# Mutating a minibinder against a glycosyl transferase family 28 protein

The target is a glycosyl transferase family 28 C-terminal domain-containing protein from Alphaproteobacteria.

Target sequence: MILVTVGTQLPFDRLIRAVDAIAPQFDVPFFAQIGQGAYQPENMRWGATIPPSEFDDMMRDARLIVSHAGTGTFLTARRFGKPVVLFPRRAAFGEHRNDHQMATIGRLADIPGVIGAMDEADLAPALRQGLEQDMPAVSEDSDQRDAFLHALSDFMQTGKLAKAPS

Starting minibinder, 89 residues: MLEEGLKNLYDYLVTKGNGGIEYVDDEEGVDVEEATQDISLSFIRENLLGSPEAAAQAVVEEAKKIKSKKALKKVMKKLLKVLKKLFGQ

Binder helix 2 runs along the target's polar R97, H100, T104, R107 and D110 and its nonpolar F74, L75, L108 and I111. Helices 1, 3 and 4 gather around the target helix carrying F148, L152, F155 and M156.

All structures and binding outcomes here are computational predictions, and none comes from an assay. Each design is compared with its parent, the best design so far.

## I44A/L48F

Q: What happens with I44A/L48F in helix 2?

A: Predicted affinity decreases sharply, and the parent stays. Alanine at 44 still meets target F74 and L75 but loses T71. Phenylalanine at 48 keeps target R78 while giving up F74 and I111. The original aliphatic pair probably fits this nonpolar patch better, though neither mutation is tested alone.

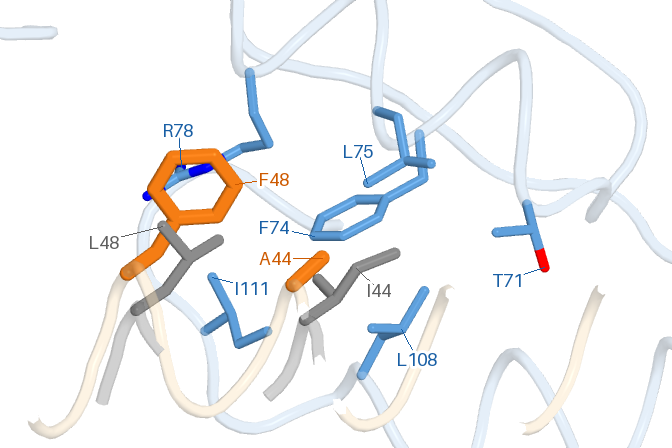
I44A/L48F near target F74, L75, R78 and I111, with old side chains gray, new ones orange and target residues blue. In every panel, a dashed line is a polar contact in that particular model; only those that persist from model to model count as bonds in the text.

## N47Y/L86F

Q: How does the binder fare with the aromatic mutations N47Y/L86F?

A: It ranks better and becomes the parent. In helix 2, N47 hydrogen-bonds to target Q144, whereas tyrosine lies against Q144 and bonds to D141 and the R145 backbone. In helix 4, F86 keeps target L75 and adds R78. Both rings plausibly cover more surface, but their contributions cannot be separated.

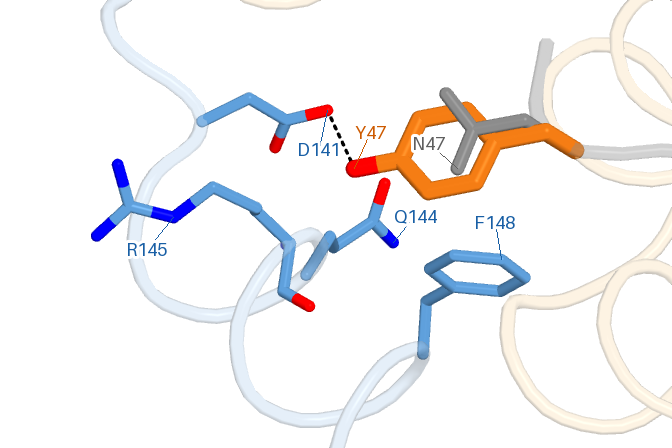
N47Y beside target D141, Q144, R145 and F148.

## E4N/L41D/K85E

Q: What follows from E4N/L41D/K85E?

A: Predicted affinity increases, and all three mutations carry forward. In helix 2, L41 rests on target T104, R107 and L108. Aspartate gives up L108 but hydrogen-bonds to T71 and T104, suggesting that these hydroxyls suit a polar partner. Binder D38 also gains a salt bridge to target R107, while Y47 loses its bond to target D141. Binder position 4 has no lasting contact before or after, and 85 stays on target L75.

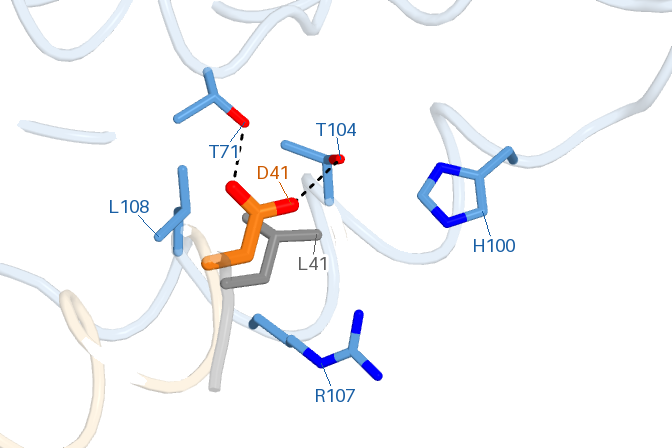
L41D among target T71, T104, R107 and L108.

## E33N/R45L/Q57N

Q: How does E33N/R45L/Q57N compare?

A: It ranks far worse and is dropped. R45, in helix 2, forms a salt bridge with target D110 and a hydrogen bond to the R107 backbone. Leucine can make neither and settles against target T104, R107 and L108. That loss is a likely cause, although binder D31 and E34 also change partners. New bonds from N33 to target Q9 and from N57 to the target's A162 backbone do not compensate.

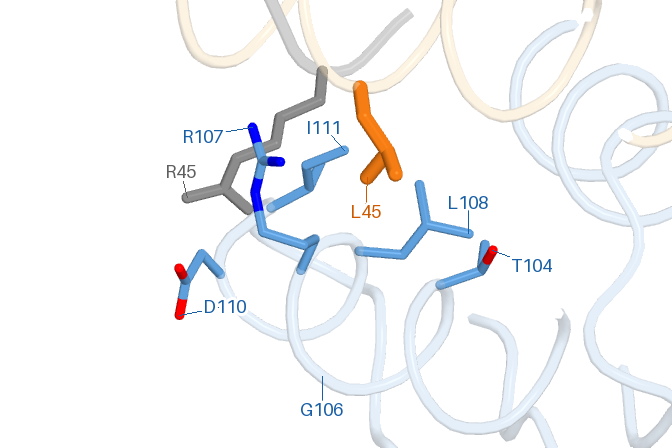
R45L with target T104, R107, L108 and D110.

## G5L/Y23F/Y47F

Q: What is the effect of G5L/Y23F/Y47F?

A: Predicted affinity is about unchanged, so the parent stays. F47 loses tyrosine's bond to the target's R145 backbone but lies against Q144, R145 and F148. The ring may matter more than the hydroxyl, unless the loss is offset in helix 1, where L5 reaches target L149, L152, S153 and M156. Binder loop position 23 remains outside the interface.

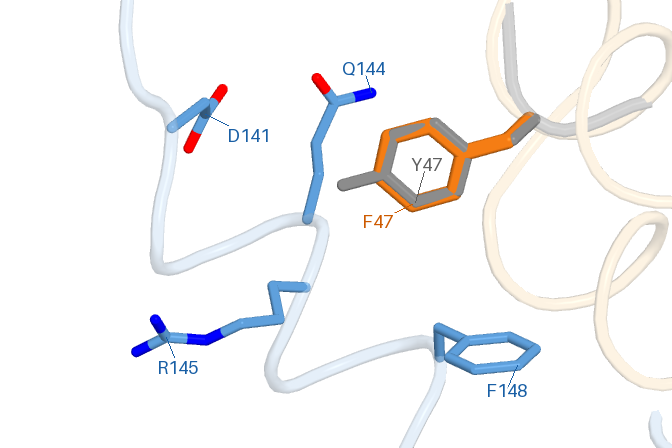
Y47F next to target Q144, R145 and F148.

## D38H/E85T/Q89E

Q: Where does D38H/E85T/Q89E rank?

A: It ranks about level with the parent and is not kept. Histidine at 38, in helix 2, touches target R107 but lacks aspartate's salt bridge to it and hydrogen bond to H100. T85 stays on target L75, and the binder's terminal E89 pairs with target R145. One salt bridge may replace the other, or neither may matter much.

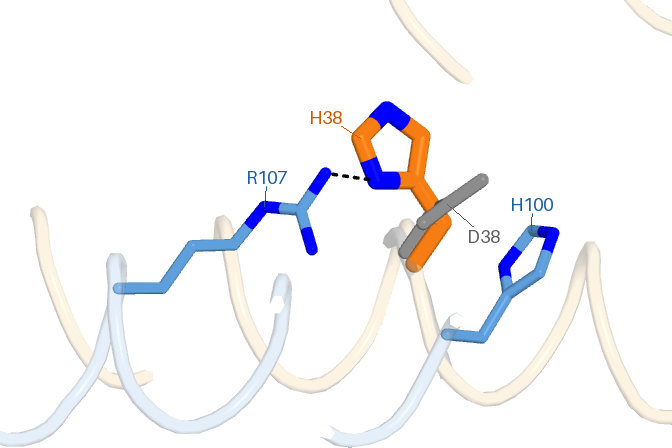
D38H alongside target H100 and R107.

## G5S/Q37E/G88N

Q: What does G5S/Q37E/G88N do?

A: It outperforms the parent in silico and replaces it. In helix 2, E37 stays against target H100 without glutamine's hydrogen bond. S5 only grazes the target, and N88 makes no lasting contact. Elsewhere, binder Y47 gains target F148 and a backbone bond to Q144, while binder L9 trades target F155 for M156. These contacts do not clearly explain the gain.

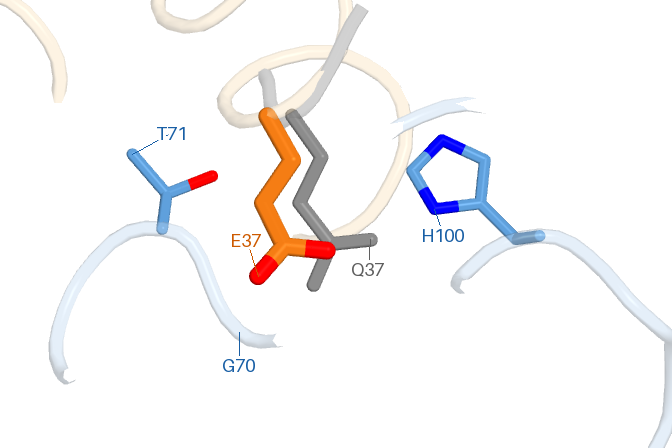
Q37E near target G70, T71 and H100.

## R45W/Y47L/P52L

Q: How does the design respond to R45W/Y47L/P52L?

A: The predicted loss is large, and the parent stays. W45 keeps the bond to the target's R107 backbone but cannot form the D110 salt bridge. L47 merely brushes target Q144, where tyrosine covers Q144, R145 and F148. In helix 3, L52 keeps target A147 and F148 but loses Q144. Removing the charge at 45 and the ring at 47 may both contribute.

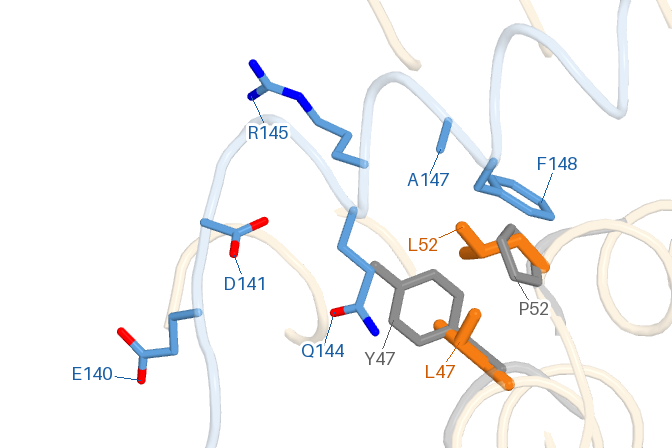
P52L and Y47L by target Q144, R145, A147 and F148.

## E34D/D38E/E85Y

Q: What comes of E34D/D38E/E85Y?

A: The ranking hardly moves, and the parent is retained. In helix 2, D34 keeps target N98 and H100 and adds a salt bridge to R97. The longer E38 touches target H100 and R107 without aspartate's polar bonds. Y85 extends from target L75 to T76 and R79. Gains and losses may cancel, or these positions may simply be tolerant.

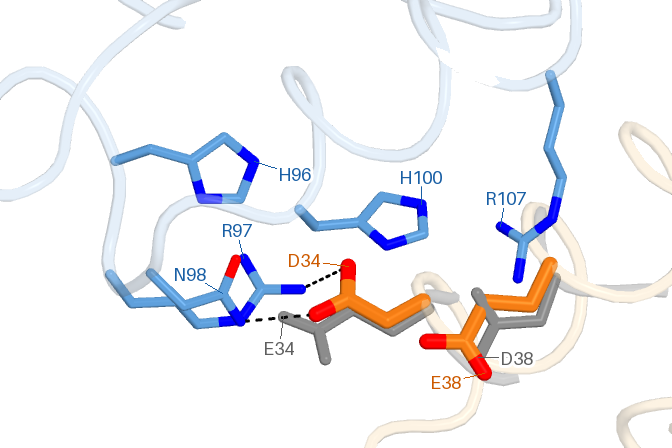
E34D/D38E with target R97, N98, H100 and R107.

## L49I/E61V

Q: How does L49I/E61V perform?

A: Predicted affinity holds about steady, and neither mutation is kept. In helix 2, isoleucine at 49 meets target D110 and I111 just as leucine does, as might be expected of similar nonpolar side chains. Position 61, in helix 3, has no persistent target contact in either form.

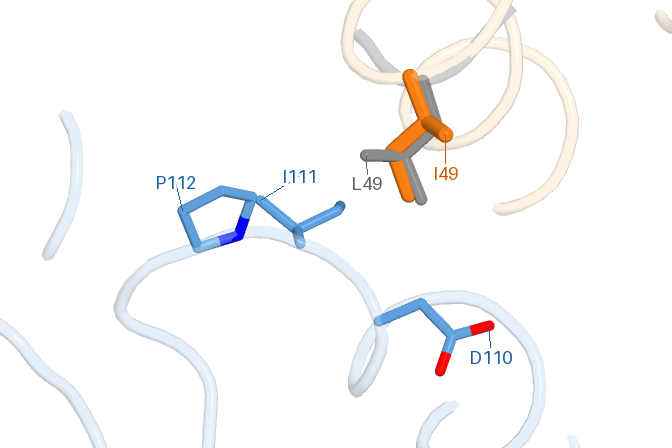
L49I beside target D110, I111 and P112.

## L9E/L83F

Q: What is the result of L9E/L83F?

A: It underperforms in silico and is set aside. In helix 1, L9 rests on target M156, and glutamate reaches L152 and S153 as well. Placing a charge on this largely nonpolar surface is probably costly. Binder N8 also loses target M156, and Y12 loses target F155. In helix 4, F83 meets target F148 more fully than leucine does, without rescuing the design.

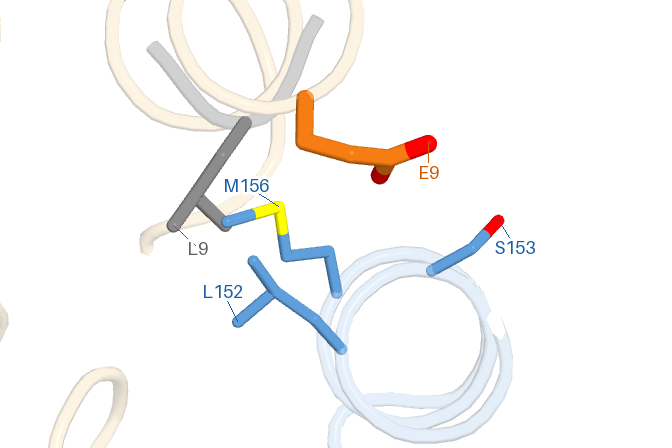
L9E near target L152, S153 and M156, with the old binder laid onto the new pose.

## Y12E/D41Q

Q: How does Y12E/D41Q compare with the parent?

A: It ranks worse, so the parent stays. In helix 1, Y12 covers target F155 and M156, but glutamate keeps only M156. Q41 preserves the bonds to target T71 and T104 and adds one to R107, while binder S42 loses its own bond to R107. The cost could lie in the missing ring or in removing a negative charge beside that arginine.

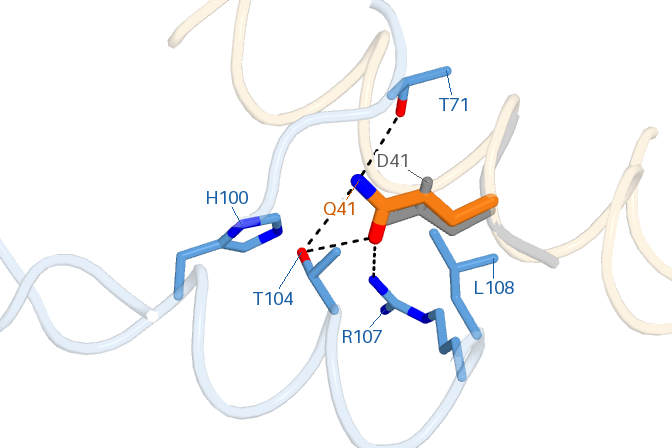
D41Q among target T71, T104, R107 and L108.

## E34G/S40D/F43Y

Q: What happens when helix 2 carries E34G/S40D/F43Y?

A: Predicted affinity decreases greatly, and the design is dropped. G34 loses the bond to target N98 and scarcely reaches H100, and glycine also tends to destabilize helices. Y43 loses phenylalanine's contact with target F148, perhaps because its hydroxyl is poorly accommodated. Position 40 only skims target T71 either way. No single mutation can be blamed.

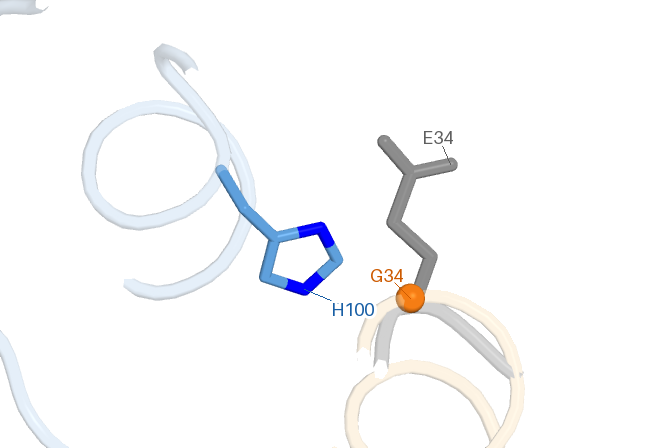
E34G beside target H100, with the old binder laid onto the new pose.

## N8M/L9Y

Q: What does N8M/L9Y bring in helix 1?

A: It brings a predicted loss and is not carried forward. M8 touches target M156 as asparagine does, while Y9 spreads from target M156 to L152 and F155. The contacts do not explain the loss, though tyrosine's bulk or polarity may suit position 9 less well than leucine.

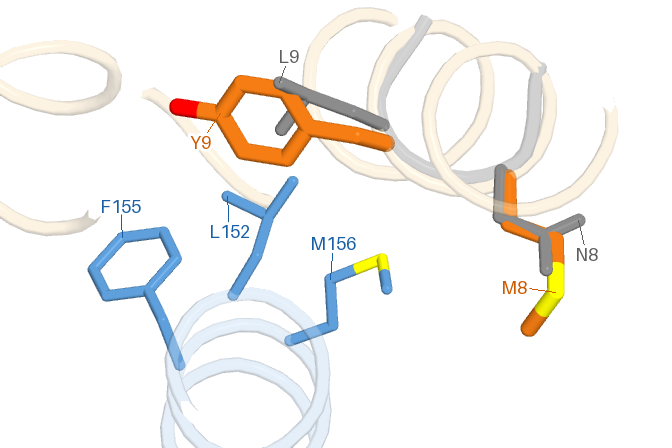
N8M/L9Y against target L152, F155 and M156.

## E34H/V60F/F87E

Q: Where does E34H/V60F/F87E stand?

A: It ranks far worse, leaving the parent in place. H34 retains target N98 and H100, and F60, in helix 3, meets target F155 as valine does, although binder Y12 loses that contact. In helix 4, E87 keeps target R145 but loses F148. Replacing a ring with a charge there is a plausible cause, as is crowding around F155.

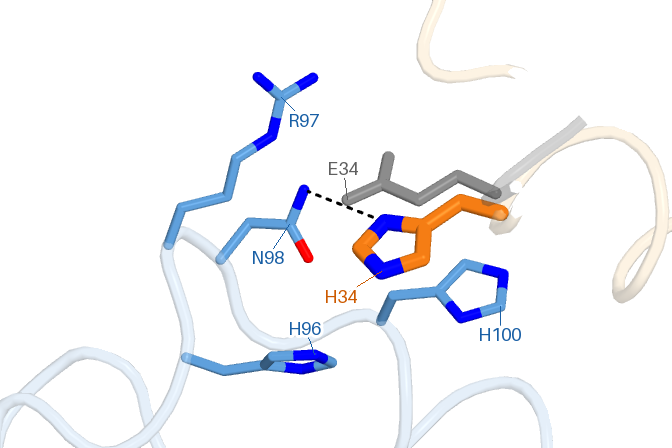
E34H with target H96, R97, N98 and H100.

## The resulting design

The best design is the one reached with G5S/Q37E/G88N. It carries E4N/G5S/Q37E/L41D/N47Y/K85E/L86F/G88N in all, ranks far better than the start and has a confidently predicted interface.

Final sequence: MLENSLKNLYDYLVTKGNGGIEYVDDEEGVDVEEATEDISDSFIREYLLGSPEAAAQAVVEEAKKIKSKKALKKVMKKLLKVLKEFFNQ

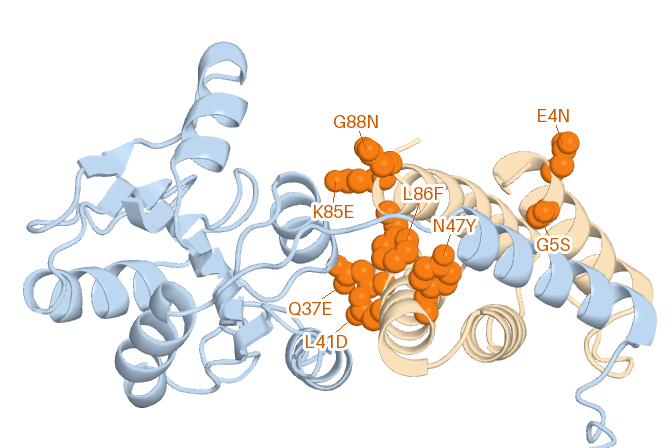
The whole final complex, with the target pale blue, the binder pale orange and side chains that differ from the start as orange spheres.

## What this target wants from a binder

Because the mutations come in groups, preferences at single positions are inferences. The predictions favor nonpolar cover for target F148, supplied by binder F43, P52, A55, A56, V59 and F87, with an aromatic ring at 47 along target Q144 and R145. They also favor binder L9, Y12 and V60 around target F155 and M156, aliphatic residues at 44, 48 and 49 against target F74, L108 and I111, and F86 over target L75 and R78.

On the polar side, they favor aspartate at 41 for target T71 and T104, arginine at 45 for target D110, and an acidic residue at 34 near target N98 and H100. Binder positions 38 and 85 appear tolerant.

The predictions disfavor designs that put glutamate at 9, 12 or 87, remove the charge at 45, or pair a smaller 44 with a bulkier 48. Extra contact from a larger side chain is no guarantee of a predicted gain.